Designing a nanobody against a bacterial acylphosphatase

How does a binder grip the end of a helix? On this acylphosphatase from Pseudomonadota, a helix bearing alanine and leucine gives way to a glycine turn, with aspartate-bearing loops nearby. A nanobody has to cover the nonpolar surface while compensating backbone groups and carboxylates for any water it displaces.

The target sequence: MQFQNILQFDKARWMMAKRLTIEGRVQGVGYRASFAGTALALGLAGWVRNRRNGAVEACIDGDAAAIETIILWAKRGPPAALVRNVTIEDAGELLLSDGSFKILPTQ

The starting nanobody: QGQLVESGGGLVQPGGSLRLSCADAGDKISISTVAWYRQAPGKERELVARISPNGSIYYADFVKGRFTISRDNAKSTLYLQMNSLKPEDTAMYYCARHELDGGGNPQEYWGQGTRVTVSA

The two are predicted to dock like this:
């Protein structure tokens, strides 16, 4: 991969896209639905899904301030959730290109 | 509920243009995520275009280059300029506003829709 392509690879999009792994009592408590609604309200694109290991996983892309806001929300979650940990990683290219936010099937 | 009202739909030939409007009596267009969605008969509602609170704009892949979303904050109105219309664009078009309430909970508001028909 060319060094210049990495620097020019939609710099704002790359620097803003994040992948979250959310652990705790986070399934069966309305977490995905609330995450999706929060993402839409903040104008974020991406997706959220359950993982078979009990975690919730999300990918978010958009304005840096909006990403910071949803990360803070994710550490709390909806009232019924008990979030133990949120791991945040830089995401590569966002897989969703249509600007939507989706709830994906469990993986 | 009755806060968002769409207009501007109609019958148009392929290749034609329409401009949809969405008036927001709640006057929150400037501070909310606002979007156009569409639903064709027998299909799920899908995003057409979206403006984030910071002004960033996203378009669905199928409309890229043909439609332009915009807003007029002084008039509290969201627009969708639709050019080069195709029969596949035939659908009910909805305006929506997405926001967080004072407790940080997501809320969404929808208009009643305006019909667009593209046929020869």
């Amino acid at each position: 991969m060319q060094f210049q392509n990495i620097l020019q690879f939609d710099k704002a999009r790359w620097m803003m896209a994040k992948r979250l792994t959310i652990e705790g009592r986070v399934q069966g408590v309305g977490y995905r639905a609330s995450f999706a609604g929060t993402a839409l309200a903040l104008g974020l694109a991406g997706w959220v899904r359950n993982r078979r290991n009990g975690a919730v996983e999300a990918c978010i892309d958009g304005d840096a301030a909006a990403i910071e806001t949803i990360i803070l929300w994710a550490k709390r979650g909806p009232p019924a959730a008990l979030v133990r940990n949120v791991t945040i990683e830089d995401a590569g290219e966002l897989l969703l290109s249509d600007g939507s936010f989706k709830i994906l099937p469990t993986q | 509920q009755g806060q968002l009202v769409e207009s501007g739909g109609g019958l148009v030939q392929p290749g034609g243009s329409l401009r949809l409007s969405c008036a927001d009596a709640g006057d929150k267009i400037s501070i909310s995520t606002v979007a156009w969605y569409r639903q064709a008969p027998g299909k799920e509602r899908e995003l057409v275009a979206r403006i984030s609170p910071n002004g960033s704009i996203y378009y669905a892949d199928f409309v890229k280059g043909r439609f332009t979303i915009s807003r007029d904050n002084a008039k509290s109105t969201l627009y969708l300029q639709m050019n080069s219309l195709k029969p596949e664009d035939t659908a009910m078009y909805y305006c929506a506003r997405h926001e967080l309430d004072g407790g940080g909970n997501p809320q969404e508001y929808w208009g009643q829709g305006t019909r667009v028909t593209v046929s020869a």

Residues are numbered sequentially along each chain, not by an antibody scheme. All structures and binding effects here are computed, and none has been tested experimentally.

In the starting model, binder T33 in CDR1 and R50 in CDR2 hydrogen-bond to the target backbone around the helix end, while CDR3 rests on the helix itself. Each round makes replacements in the working design, the best one so far.

1. Binding-wise, the N54→S/H98→F variant is predicted to be improved. In CDR3, histidine lay against target L40, and the more hydrophobic phenylalanine covers both L40 and A41. In CDR2, S54 keeps asparagine's hydrogen bond to target D63. Binder S52 leaves the target G43 backbone to bond with D63, as S56 now does, and binder Y58 gains a bond to the target G99 backbone. Either nonpolar coverage or hydroxyls gathering around the carboxylate could explain the gain. Both replacements enter the working design.

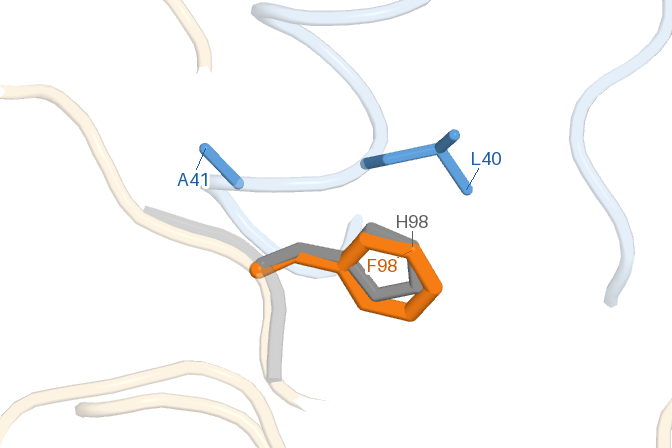
H98→F beside target L40 and A41, with the old side chain in gray, the new one in orange and target residues in blue. The close-ups each come from a single predicted structure, whose polar contacts are dashed; the text goes by what most predictions agree on, which may be fewer bonds.

2. R50→L/F98→W is predicted to be strongly detrimental to binding, relative to the working design. The variant cannot be placed reliably on the target, so its contacts are unknown. Binder R50 donated hydrogen bonds to the backbone of target G43 and G99, which a leucine side chain cannot do, and tryptophan may be too bulky against the helix. Neither replacement is kept.

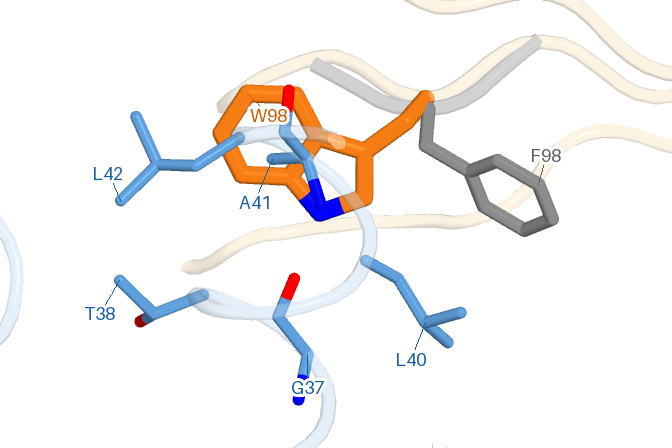
F98→W laid onto the earlier design's pose, near target G37, T38, L40, A41 and L42.

3. For T33→N/L100→I, the computed call on binding is very unfavorable. Threonine bonded to the backbone of target A41 and G43, whereas asparagine retains only the A41 bond. In CDR3, leucine met target T38 and A41, and isoleucine shifts to A41 and L42. The CDR2 serines also lose their bonds to target D63, suggesting that a local misfit spreads across the interface. The working design stands.

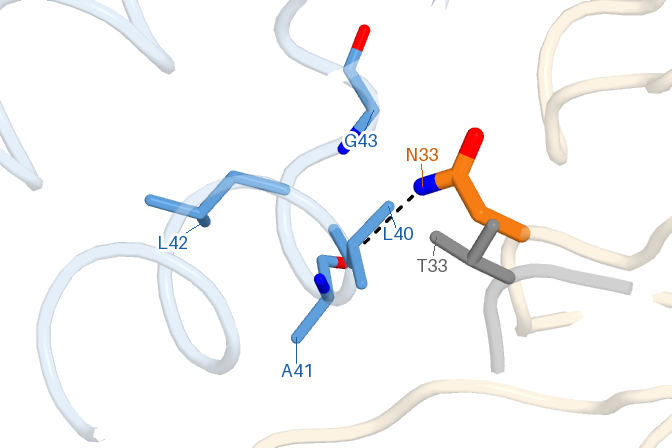
T33→N with target L40, A41, L42 and G43.

4. In predicted binding, the F98→E/L100→I variant is severely impaired. No dependable model of the complex emerges. These CDR3 positions covered target T38, L40 and A41, and burying glutamate's charge on that largely nonpolar patch is plausibly costly, though isoleucine may contribute too. Both replacements are dropped.

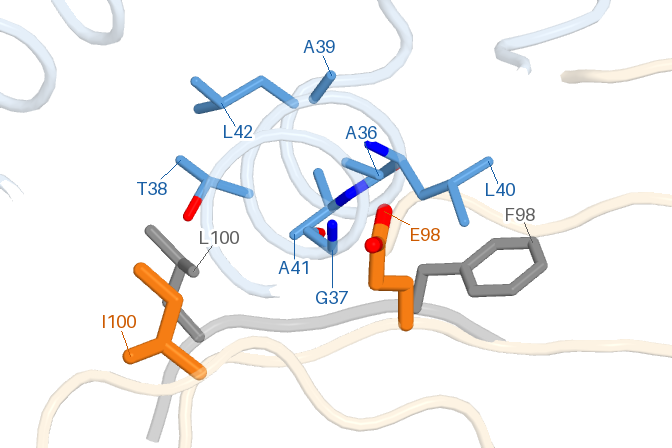
F98→E/L100→I laid onto the earlier design's pose, along target A36 through L42.

5. S52→A/E99→V is expected to benefit binding. In CDR2, alanine gives up serine's hydrogen bond to target D63 and only grazes L42, G43 and D63. In CDR3, valine brushes target A41 as glutamate did, but without the charge. The new contacts appear elsewhere: binder T33 forms a backbone-to-backbone hydrogen bond with target A41, and binder P53 settles against target L42. Shedding polar groups may let the surfaces sit closer. Both replacements are carried forward.

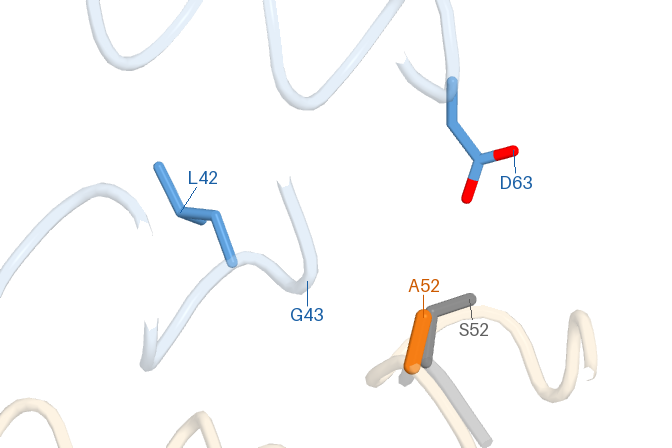
S52→A near target L42, G43 and D63.

6. The modelled verdict on binding for A52→S/Y58→F is unfavorable. The restored serine makes the same glancing contacts as alanine and does not recover its bond to target D63. Also in CDR2, phenylalanine stays against target D98 and G99 but lacks the hydroxyl that bonded to their backbone. An unpartnered serine or the missing tyrosine bonds could be responsible. Neither change is adopted.

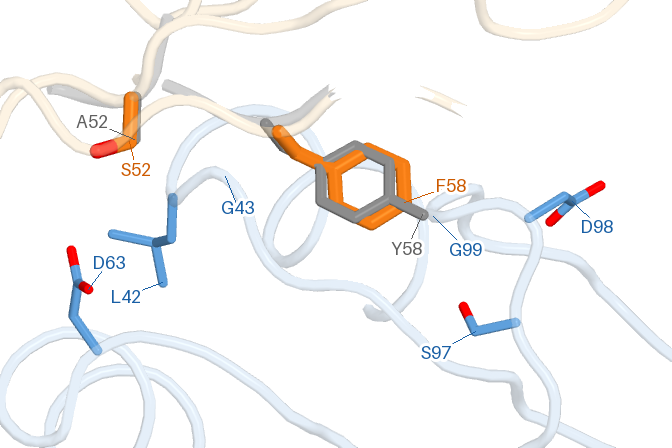
A52→S/Y58→F with target L42, G43, D63 and S97 through G99.

7. Binding-wise, the Y58→F/G102→P variant is predicted to be essentially unchanged. Phenylalanine again keeps tyrosine's contact with target D98 and G99 without the hydrogen bonds. CDR3 position 102 has no lasting target contact as glycine or proline. Unless proline hides a loss, the tyrosine hydroxyl matters little, which points toward A52→S as the liability in round 6. The working design stays as it is.

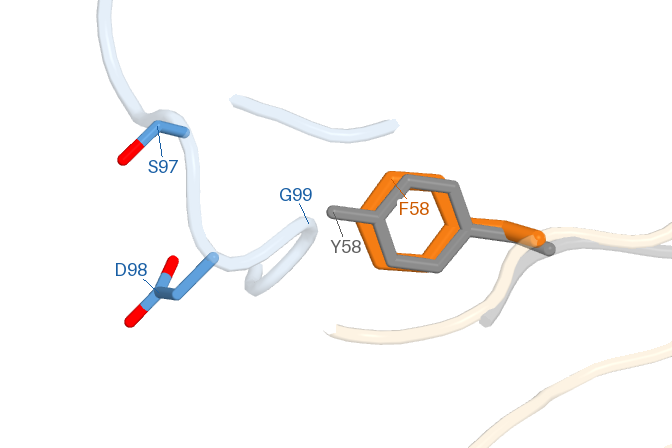
Y58→F beside target S97, D98 and G99.

8. F98→W/L100→Y is expected to be highly detrimental to binding. Tryptophan still covers target L40 and A41, and tyrosine keeps leucine's contacts with target T38, A41 and L42 while reaching T69. Binder P106 also gains contact with target A41. However, the backbone-to-backbone bond between binder T33 and target A41 disappears. The larger rings may prop the nanobody away from the helix end even as they touch more surface. The pair is discarded.

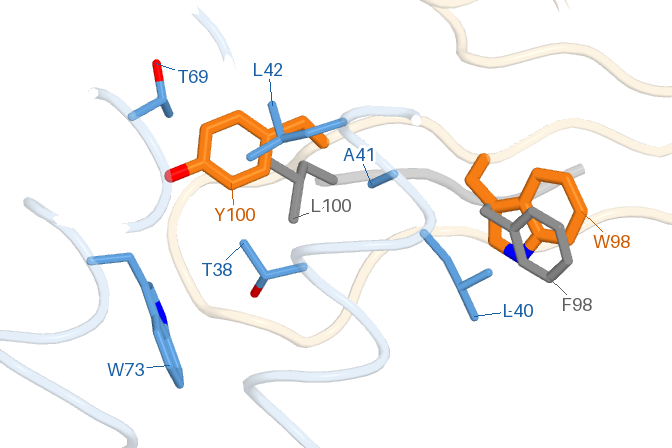
F98→W/L100→Y among target T38, L40, A41, L42, T69 and W73.

9. For P53→V/F98→L, the predicted effect on binding is very unfavorable. Binder P53 rested on target L42, and F98 on target L40 and A41, but the variant's placement is too uncertain to compare contacts. Both new side chains are nonpolar, so hydrophobicity alone seems insufficient. Proline's restraint on CDR2, phenylalanine's flat face, or both may matter, and both stay.

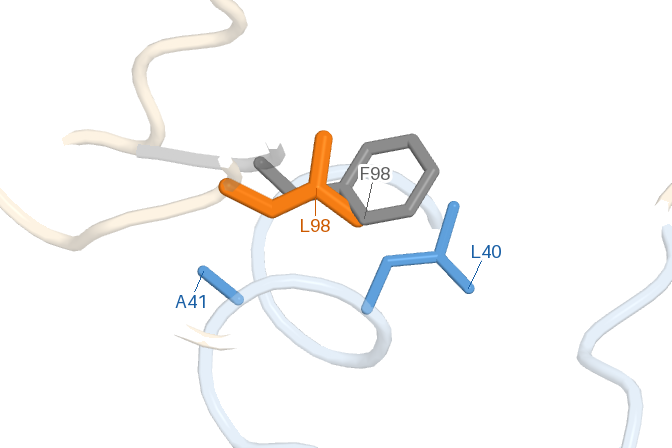
F98→L with target L40 and A41.

10. The I31→E/S56→F variant is greatly impaired in modelled binding. Glutamate in CDR1 loses isoleucine's faint contact with target A41 and L42. Phenylalanine in CDR2 trades serine's bond to target D63 for contact with target W14. Binder R50 shifts its bond from target G43 to L44, binder A52 meets G43, and binder T33 loses its backbone-to-backbone bond with target A41. The new aromatic contact apparently cannot repay this rearrangement, and neither replacement is kept.

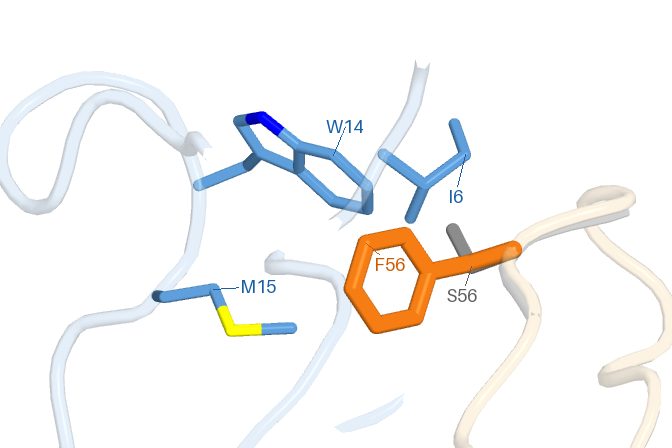
S56→F near target I6, W14 and M15, with the old binder laid onto the new pose.

11. Relative to the working design, S32→M/T33→R/Y58→L is predicted to harm binding badly. The model settles on no trustworthy arrangement. Binder S32 only skimmed target A41, but T33 bonded to the backbone of target L40, A41 and G43, where a long arginine probably cannot stand in for a compact hydroxyl. Leucine also removes the ring that lay on target D98 and G99. The effects cannot be separated, and the variant is set aside.

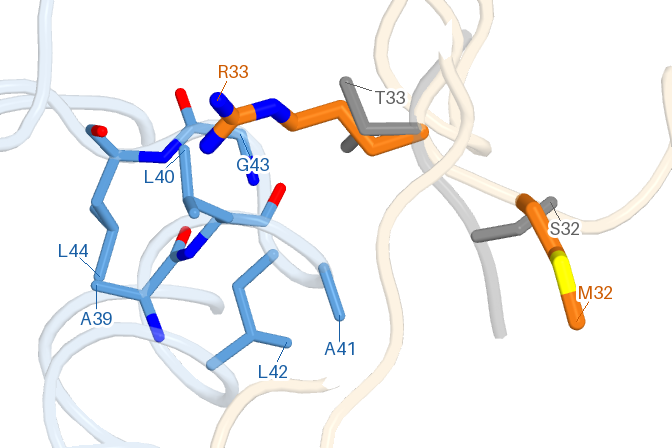
S32→M/T33→R laid onto the earlier design's pose, along target A39 through L44.

12. The computed call on binding for Y58→N/F98→H is unfavorable. Asparagine loses tyrosine's hold on target D98 and G99, while histidine still meets target L40 and A41, though with a more polar ring. Binder R50 gains contact with target G99, and framework D61 bonds to target S97, but these apparently do not compensate. The working design keeps Y58 and F98.

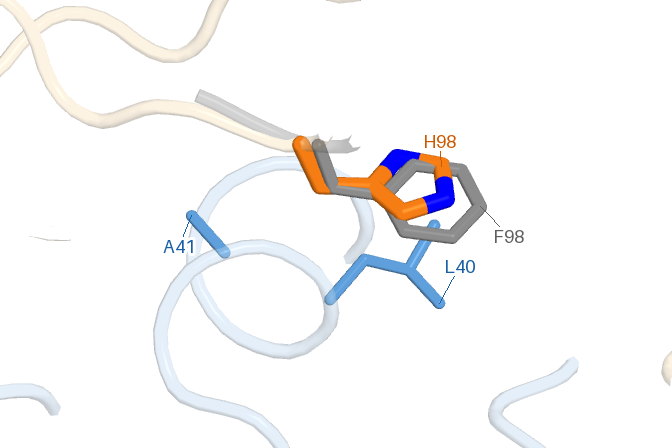
F98→H beside target L40 and A41.

13. Binding-wise, the T33→Y/F98→W variant is predicted to be severely impaired. There is no reliable complex to inspect. Binder T33 and F98 both sat against target A41, so enlarging them together plausibly overcrowds the helix end, besides removing the threonine hydroxyl that bonded to its backbone. Neither replacement goes forward.

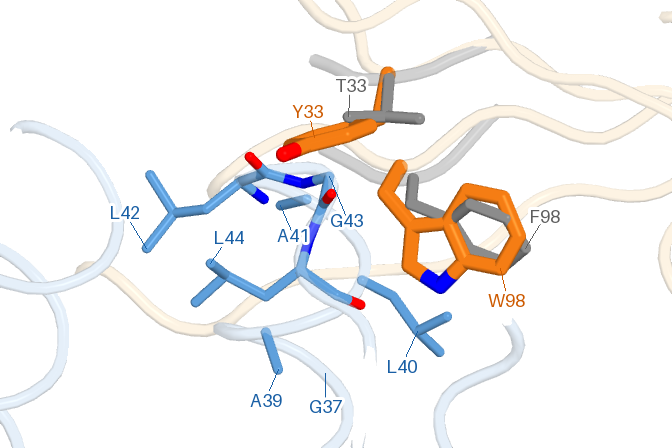
T33→Y/F98→W laid onto the earlier design's pose, near target G37 and A39 through L44.

14. T33→S/P106→N is expected to be strongly detrimental to binding. Serine keeps threonine's backbone bond to target L40 and still touches A41, but loses the bonds to A41 and G43 and the packing against G43. Threonine's methyl group may help fill the space and orient the hydroxyl. In CDR3, asparagine touches target G37 as proline did, although a looser loop could carry its own cost. The working design is retained.

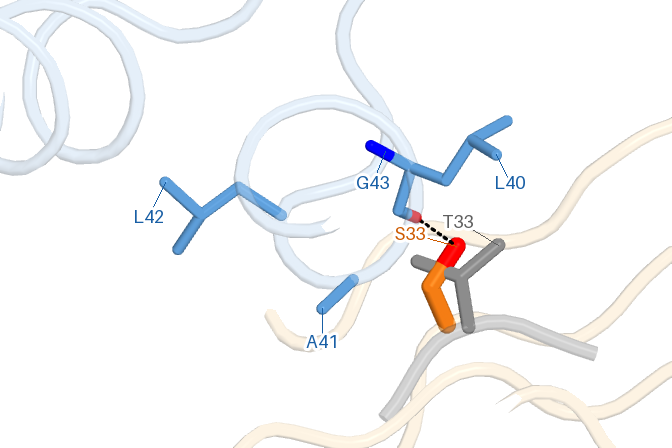
T33→S with target L40, A41, L42 and G43.

15. For I29→S/Y58→F/Q107→S, the computed call on binding is favorable. Neither CDR1 position 29 nor CDR3 position 107 holds a steady target contact before or after, and F58 again lies on target D98 and G99 without tyrosine's bonds. The backbone of binder G104 gains a hydrogen bond to target W73, while binder L100 releases target A41. The serines may alter loop shape, but contacts at the replaced positions do not explain the gain. All three replacements join the working design.

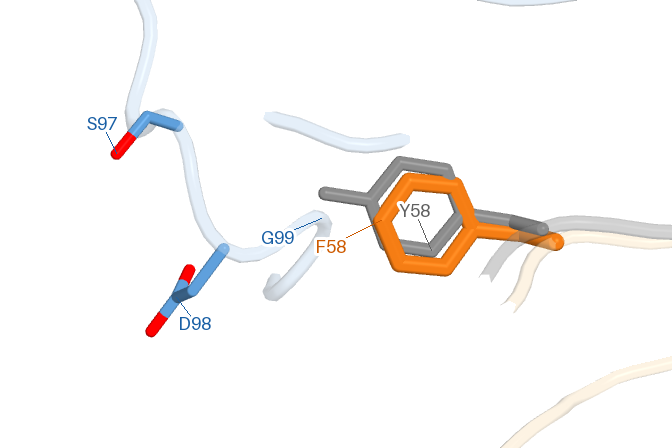
Y58→F against target S97, D98 and G99.

16. In predicted binding, the I31→F/S32→Y/R50→Y variant is greatly impaired. Its position on the target is unresolved. Binder I31 and S32 made only light contact around target A41 and may lack room for rings. Tyrosine is also unlikely to reproduce the way binder R50 bridges the backbone of target G43 and G99. These replacements are not kept.

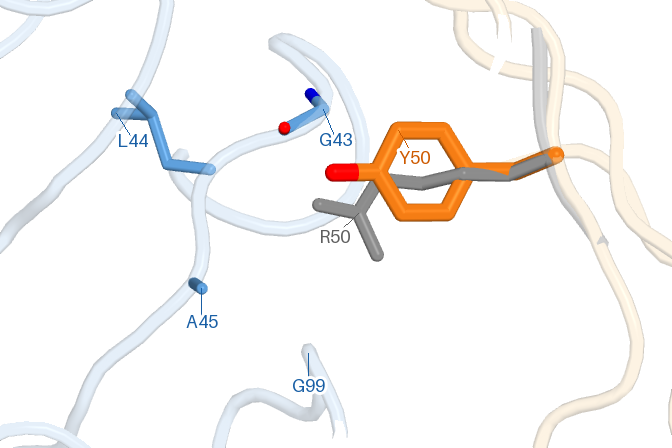
R50→Y laid onto the earlier design's pose, near target G43, L44, A45 and G99.

The best design overall comes from round 15 and carries I29→S/S52→A/N54→S/Y58→F/H98→F/E99→V/Q107→S. It is predicted to bind far better than the start, and its interface is modelled with confidence.

The final sequence: QGQLVESGGGLVQPGGSLRLSCADAGDKSSISTVAWYRQAPGKERELVARIAPSGSIFYADFVKGRFTISRDNAKSTLYLQMNSLKPEDTAMYYCARFVLDGGGNPSEYWGQGTRVTVSA

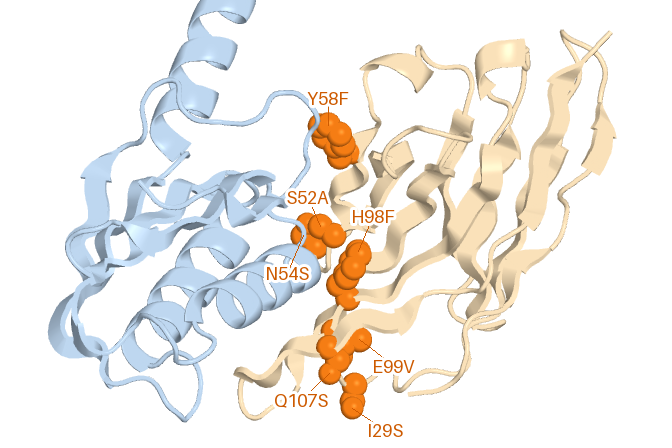
The whole final complex, with the target in pale blue, the binder in pale orange and side chains that differ from the start as orange spheres.

What does this target want? The predictions favor a binder that satisfies the backbone at the helix end. Binder T33 does so at target L40, A41 and G43, and binder R50 links target G43 to G99. Every variant replacing either fares far worse, although replacements always come in groups, so individual roles remain inferences.

Around that core, the models favor small hydroxyls at binder 54 and 56 for target D63, alanine at 52, and proline at 53 against target L42. Binder 58 appears to need an aromatic ring over target D98 and G99, with the hydroxyl optional. Along the helix, they favor binder F98 on target L40 and A41, L100 on target T38, and P106 on target S34 and G37, with the CDR3 backbone reaching target W73.

The predictions argue against tryptophan or a negative charge at binder 98, bulky side chains at 31 through 33, and extra contact bought at the expense of the backbone hydrogen bonds around the helix end.